User: The target is a YlbF family regulator from Bacillus: MKALLEQGPALETIIRGSREYQLLRKLAAEINADPAARQLIEDFRSIHHLLQEKQIRGENLSPADIQKLQVLESGLMQNPKTASYLQAEEQIFQAIQELNMMLARPMDEIYSGV
The starting binder is a nanobody: EVQLVESGGGLVQPGGSLRLSCAASGFIFLLASMSWVRQAPGKGLEWIGRISFLSISSYNPSLKSLVTISRDNSKNTLYLQMNSLRAEDTATYYCAKDADDSGLSGLLGGIDYWGQGTTVTVSS

Here is the predicted structure of the unmutated complex.
Amino acid sequence: MKALLEQGPALETIIRGSREYQLLRKLAAEINADPAARQLIEDFRSIHHLLQEKQIRGENLSPADIQKLQVLESGLMQNPKTASYLQAEEQIFQAIQELNMMLARPMDEIYSGV
Amino acid sequence: EVQLVESGGGLVQPGGSLRLSCAASGFIFLLASMSWVRQAPGKGLEWIGRISFLSISSYNPSLKSLVTISRDNSKNTLYLQMNSLRAEDTATYYCAKDADDSGLSGLLGGIDYWGQGTTVTVSS
């Protein structure tokens, strides 16, 4: 397994040099300099965290909580800075998830093969 | 209890189209990111694509021109539209719930739950 872990720094370098990562850094700085965009992200993270905690505890979500989440989701997608950030973030997530599935294939073959 | 039930599989001719559905229950669908995964006979799992809880979609680049993922949060249903199907698209197609997605620079935790799959056969 040591040889596998030794490949990690090369993968990290590729991510840091990617157009998507550089765009994320630029958009993060622009969002942090924009109080309205920052507030949108802070409010969304707060309600999303609250609702996930309620789900873990088995609590019902109130209609008001759901409506607040939906309003904030719409705001994130209507603000050009936060919308662009979310699109770039998703492209990186896509690549990481695909890599994770490739790396898991040897184990998945054992589990599927009985 | 989480349940994912795929439907809409079957036999289709090459060049045809097919829409798969996944009925979800046992979790709060609007908070979840969802994936489609397939497995061709004798092959390993292949990730098709994902749709976040914000309805932002991403796709395996090799499949991007053939597939569209959508969700209907009011029906707790995930969809996979497939077009221009080829014999190599013959597989069992699985609906999947992704692990917690912290979003906005969060870490991906992989897939938590899988459906039983629906079989698609592309044959003349």
What is the site like?

Model: It is mostly helical, with a loop at target E59, N60 and L61. Hydrophobic target residues such as F44, L86 and F93 lie among polar ones such as Q55, E90 and Q97. The structures and binding outcomes here all come from computation, not measurement. Numbering runs sequentially along each chain, with no antibody scheme.

User: What does I28Q+R50Q+S105M do to the starting binder?

Model: It alters each binding loop: CDR1, CDR2 and CDR3. The start has no reliable placement on the target, so the old contacts are unknown. The round is disfavored by the calculation. The variant cannot be placed either, leaving no structural explanation.

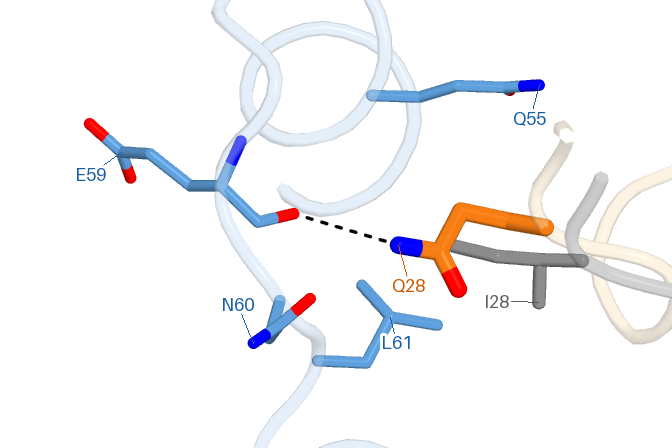
I28Q is shown with the old side chain gray, the new one orange, and target Q55, E59, N60 and L61 blue. Dashes in these pictures mark polar contacts in a single prediction; some don't hold up in repeat predictions, and the text doesn't count them.

User: How about L54K+L104F?

Model: These leucines, in CDR2 and CDR3, have no assignable partners. Replacing them is predicted to be damaging, and the binding geometry stays uncertain.

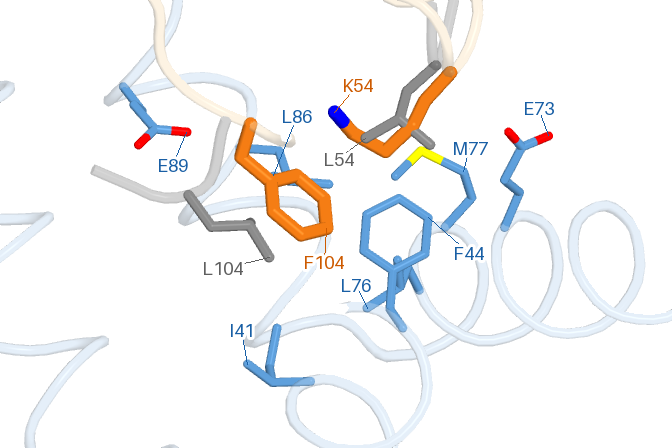
L54K+L104F is shown with target F44, E73, L86 and E89.

User: And S58H+Y59V+L104Y?

Model: Again CDR2 and CDR3 change, with the old contacts unknown. The calculation disfavors the combination and finds no dependable pose. The start remains the running best.

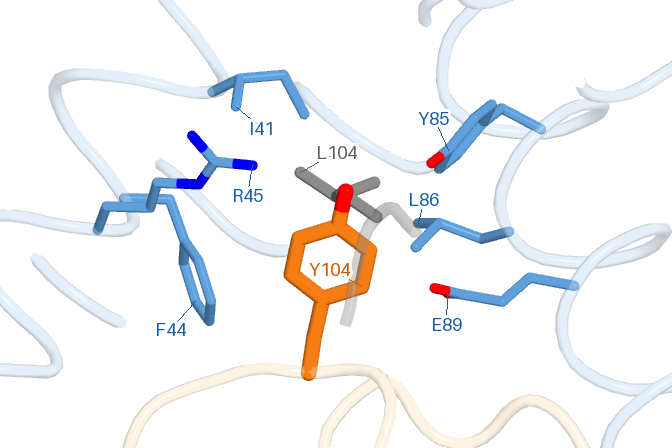
L104Y appears with target I41, F44 and Y85, the old binder overlaid on the new pose.

User: What happens with I28F+L30I+L107F+I111F?

Model: These substitutions replace aliphatic residues of unknown contacts in CDR1 and CDR3. They are predicted to stabilize the complex, and the variant becomes the running best.

A credible pose now appears. Binder F28 rests against target K54, Q55, N60 and L61, with a backbone hydrogen bond to Q55, while binder I30 meets target L61 and L69. Binder F107 lies against target F93 and Q97, and binder F111 also reaches Q97. The broad rings plausibly help seat both loops, though no single substitution can take the credit.

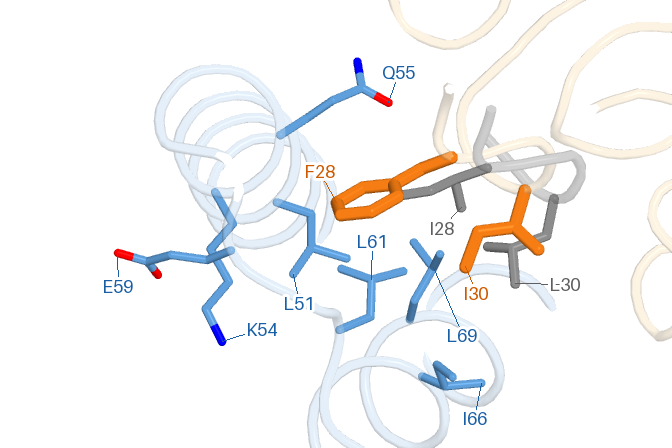
I28F+L30I is shown with target K54, Q55, L61 and L69.

User: What about F28Y+L31W+G106Q?

Model: Binder F28 lies against the target loop, L31 contacts target L51 and Q52, and G106 in CDR3 grazes target F93. The round is predicted to destabilize the complex, and the pose becomes unreliable. Every replacement is larger, so crowding is possible, but no contacts confirm it.

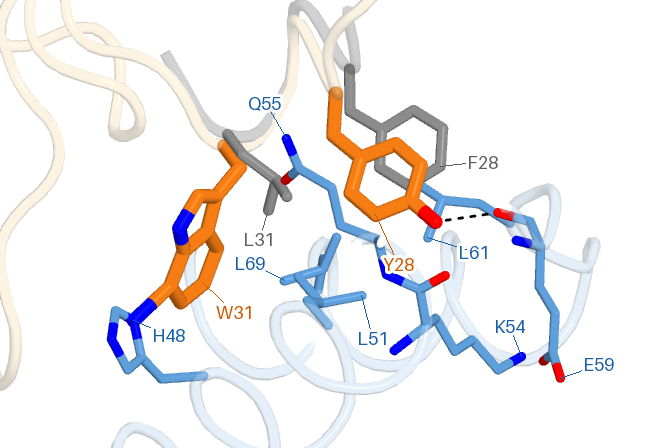
F28Y+L31W is shown with target H48, L51, Q55 and L61.

User: How does F28M+R50H+I56R fare?

Model: Besides F28, this changes CDR2, where R50 forms a salt bridge with target E90 and I56 nestles against target M77, L86 and E90. It is disfavored by the calculation, with no trustworthy placement. Mostly neutral histidine would be a poor salt-bridge partner, and arginine would bring charge to a partly hydrophobic patch, but both explanations are inferences.

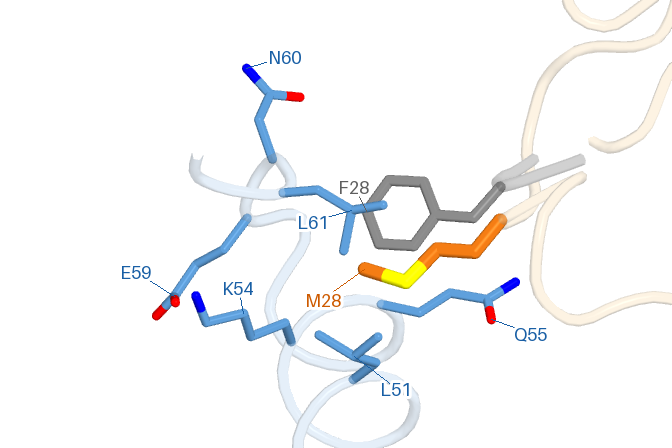
F28M is shown with target K54, Q55, N60 and L61.

User: And F28T+F53T?

Model: Binder F28 spans target K54, Q55, N60 and L61, while F53 in CDR2 leans on target F44 and H48. Exchanging both rings for threonine is predicted to be damaging. Binder T28 hydrogen-bonds to target Q55 and still touches L61, but T53 only skims the target, and binder I30 loses L61. New hydrogen bonding apparently fails to repay the lost packing.

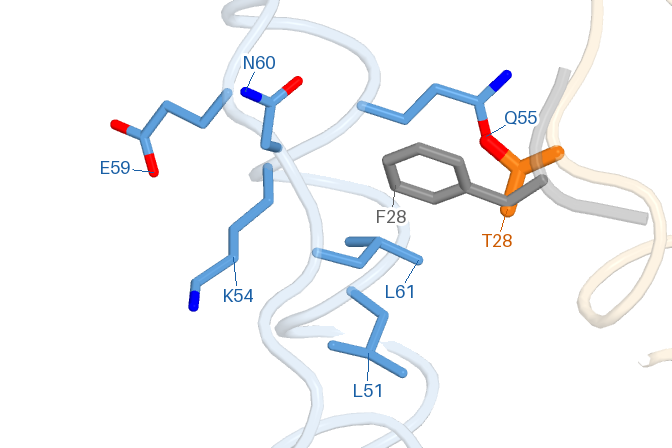
F28T is shown with target K54, Q55, N60 and L61.

User: What comes of F28S+L54H+F107L+G110S?

Model: Binder F28 covers the target loop, and L54 sits among target F44, E73, L76 and L86. In CDR3, F107 contacts target F93 and Q97, and G110 brushes target Q97 and N100. The calculation disfavors this set.

Binder S28 and H54 hydrogen-bond to target Q55 and E73 respectively, but each covers less of the target. Binder L107 has no lasting contact, and S110 remains peripheral. Reduced packing may again outweigh polar gains.

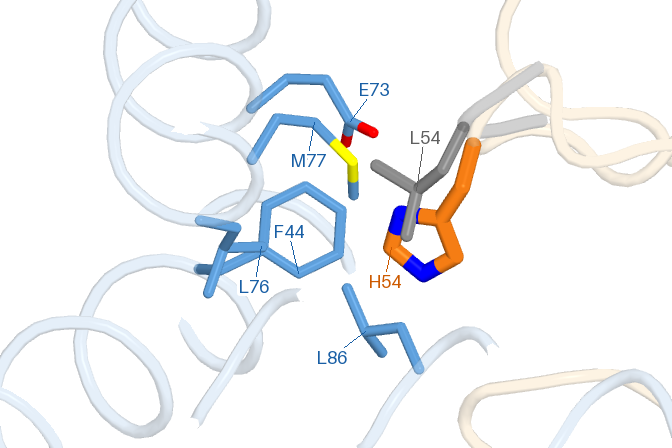
L54H is shown with target F44, E73, L76 and L86.

User: What about L31Y+F53Y+S105R+G110Q?

Model: Binder L31 touches target L51 and Q52, F53 meets target F44 and H48, S105 hydrogen-bonds to target E89, and G110 makes only glancing contact. The round is predicted to be severely damaging. No convincing pose survives, so the cause is unclear, although added bulk at every position could obstruct the fit.

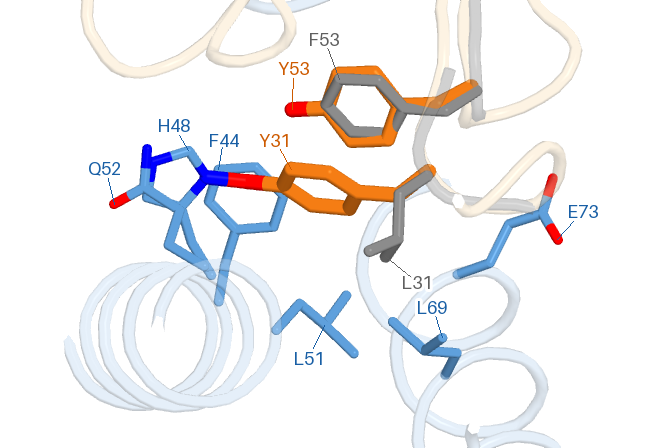
L31Y+F53Y is shown with target F44, H48, L51 and Q52.

User: And F27Q+F53Y+L54I?

Model: F27 in CDR1 hardly reaches target Q55, while binder F53 and L54 share the patch around target F44. These substitutions are predicted to be tolerated, with about the same outcome, and are not carried forward.

Binder Y53 keeps target F44 and H48, and I54 keeps the leucine's partners except target L76. Binder Q27 engages target Q55, N60 and L61 as F28 releases target K54 and Q55, so one neighbor may compensate for the other.

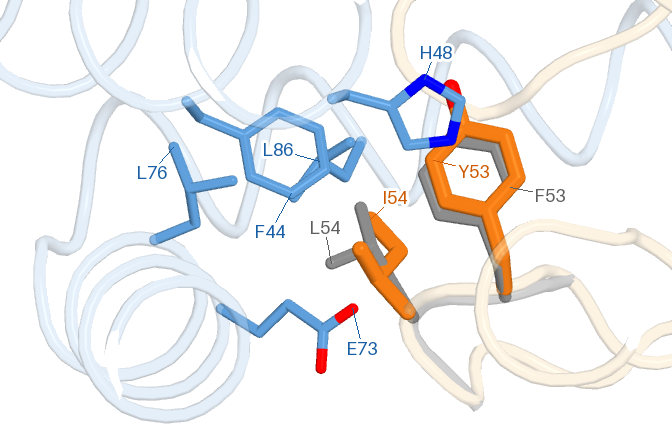
F53Y+L54I is shown with target F44, H48, L76 and L86.

User: What does S57T+L104I do?

Model: S57 in CDR2 grazes target E90, and binder L104 fits against target I41, F44, Y85 and L86. The pair is predicted to be roughly neutral, so the running best stands. Binder T57 stays marginal, while I104 retains target F44 and L86, suggesting that either aliphatic shape can serve.

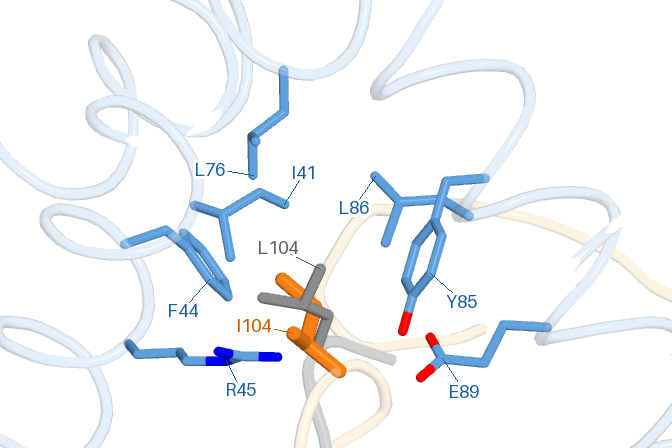
L104I is shown with target I41, F44, Y85 and L86.

User: How about F53K+D101G+L104I?

Model: Binder F53 contacts target F44 and H48, D101 in CDR3 brushes target Q52, and L104 occupies the patch just described. This round is favored by the calculation and becomes the running best.

Binder K53 lies against target H48, G101 has no persistent partner, and I104 touches target Y85. Binder F107 gains target I96, while framework Q39 loses its hydrogen bond to target S112. These contacts do not readily explain the gain. Adding lysine and removing aspartate might suit a site containing acidic target E73, E89 and E90.

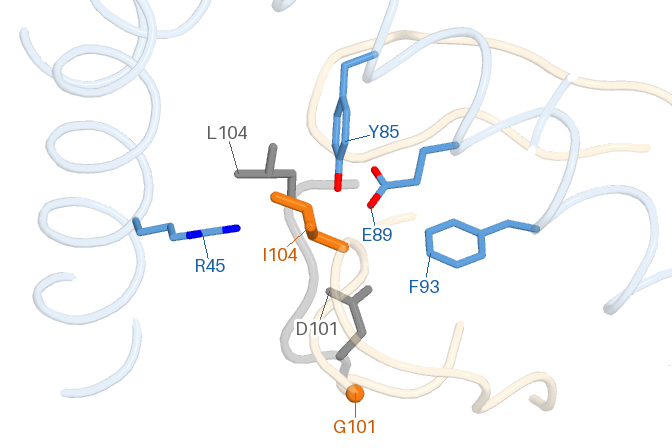
D101G+L104I appears with target R45, Y85, E89 and F93, the old binder overlaid on the new pose.

User: What happens with F28T+Y59F?

Model: Binder F28 now covers target L51, K54, Q55, N60 and L61, and Y59 makes a backbone hydrogen bond to target Q94. The pair is predicted to destabilize the complex. Binder F59 preserves that bond, whereas T28 hydrogen-bonds to target Q55 but gives up L51, K54 and N60. Losing the ring at 28 is the likelier cause, though it is not isolated.

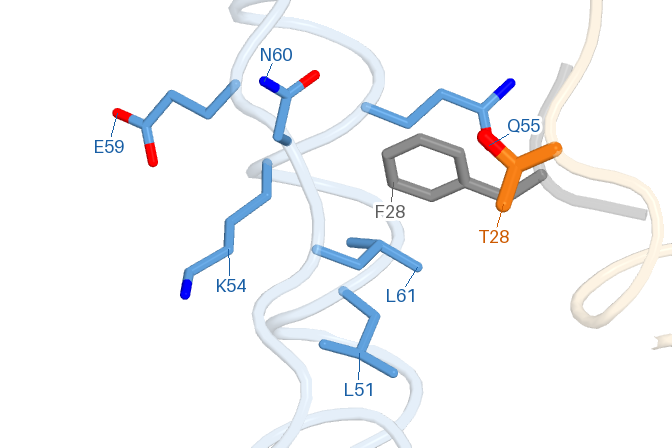
F28T is shown with target L51, K54, Q55 and L61.

User: And S35V+D98E?

Model: S35 in CDR1 and D98 in CDR3 both only just reach target Q97. The substitutions are predicted to be advantageous, and both join the running best.

Binder V35 remains marginal, but binder E98 hydrogen-bonds to Q97, plausibly because glutamate reaches one carbon farther. Framework W47 also gains a hydrogen bond to Q97, and binder R50 and L108 pick up target F93 and I96 respectively. Either substitution could contribute to these shifts.

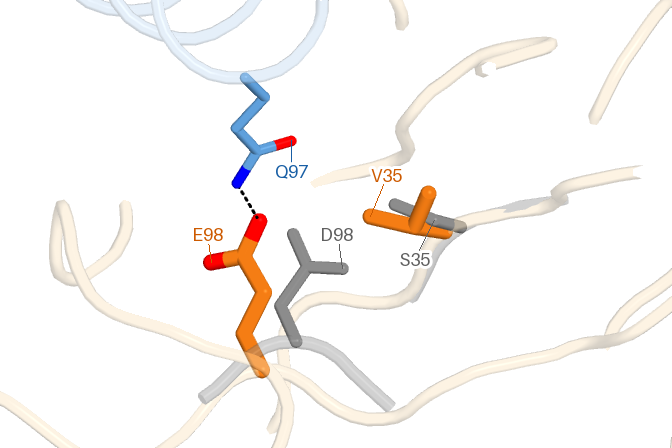
S35V+D98E is shown with target Q97.

User: What about F28Y+K53N+Y59D+S105K?

Model: Binder F28 holds the target loop region, and K53 touches target F44 and hydrogen-bonds to H48. Binder Y59 now skims target Q94, and S105 has a backbone hydrogen bond to target E89. The calculation strongly disfavors this round.

Binder Y28 gains a hydrogen bond to the backbone of target E59 but packs less widely. Binder N53 keeps only the H48 bond, D59 stays peripheral, and K105 loses target E89. Framework L45 also loses target D108. The cost probably reflects several losses together.

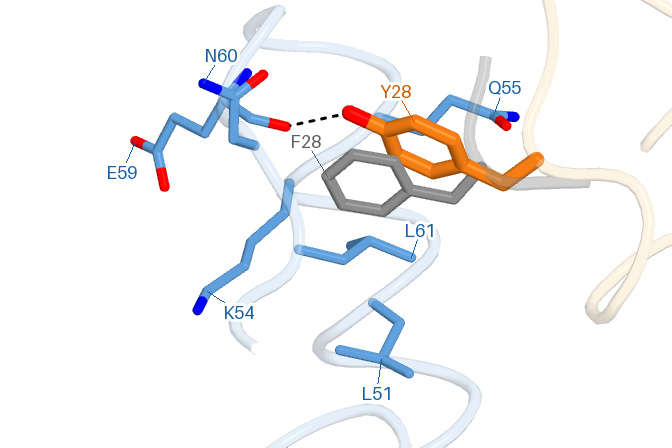
F28Y is shown with target Q55, E59 and L61.

User: How does S58N+S105G fare?

Model: Binder S58 hydrogen-bonds to target E90 and sits against E90 and Q94, while S105 has its backbone bond to target E89. The pair is predicted to destabilize the complex greatly.

Binder G105 keeps the backbone bond, but N58 retains only target Q94, and binder R50 loses its packing against E90. Framework contacts with target E98 and D108 also diminish. Disruption around E90 is a likely cause, though glycine's flexibility may contribute.

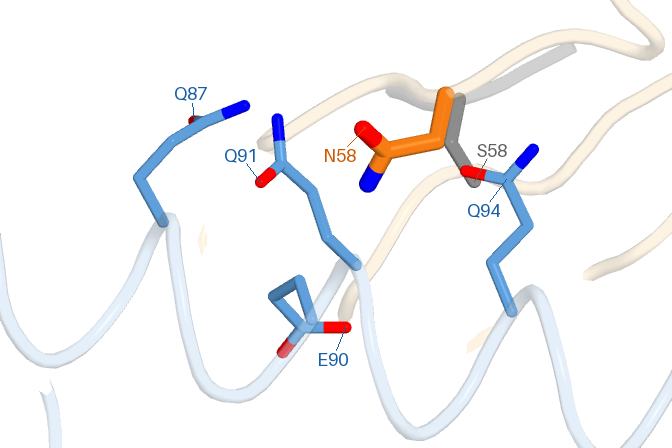
S58N is shown with target Q87, E90, Q91 and Q94.

User: Which design comes out best overall?

Model: It carries I28F+L30I+S35V+F53K+D98E+D101G+L104I+L107F+I111F: EVQLVESGGGLVQPGGSLRLSCAASGFFFILASMVWVRQAPGKGLEWIGRISKLSISSYNPSLKSLVTISRDNSKNTLYLQMNSLRAEDTATYYCAKEADGSGISGFLGGFDYWGQGTTVTVSS
The calculation favors it by a wide margin over the start, with moderate confidence in its predicted interface.

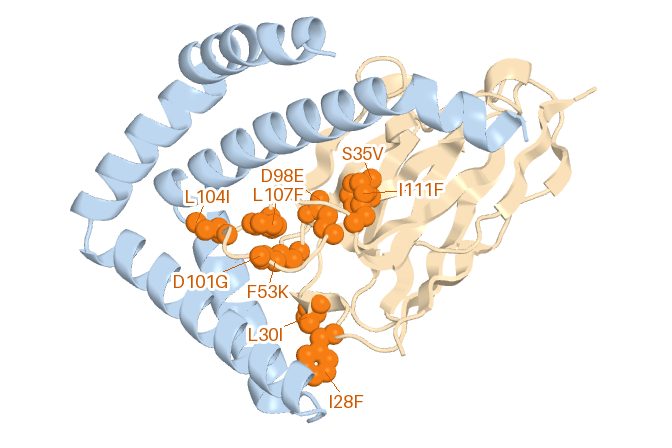
The whole final complex shows the target in pale blue and the binder in pale orange, with side chains that differ from the start as orange spheres.

User: What does this target want from a binder?

Model: The predictions favor broad hydrophobic packing supported by well-placed polar groups, although substitutions always come in combinations, so individual preferences are inferred.

In CDR1, they favor phenylalanine at 28 against target Q55 and the nearby loop, with aliphatic I30 and L31 alongside. Binder L54, I56 and I104 supply aliphatic packing around target L86, and L108 and F111 cover target F93, I96 and Q97. Binder position 53 accommodates lysine or an aromatic ring beside target H48. Framework V37, L45 and W47 gather around target M101.

The favored polar contacts are positively charged R50 and small S58 on the binder facing target E90, a backbone bond from binder S105 to target E89, and glutamate at binder 98 reaching target Q97.

The predictions argue against combinations that trade the ring at binder 28 for a small polar side chain, put bulky aromatics at 31 or long side chains at 105, or disturb the partners of target E90. An extra hydrogen bond is not expected to be enough when packing is lost to make it.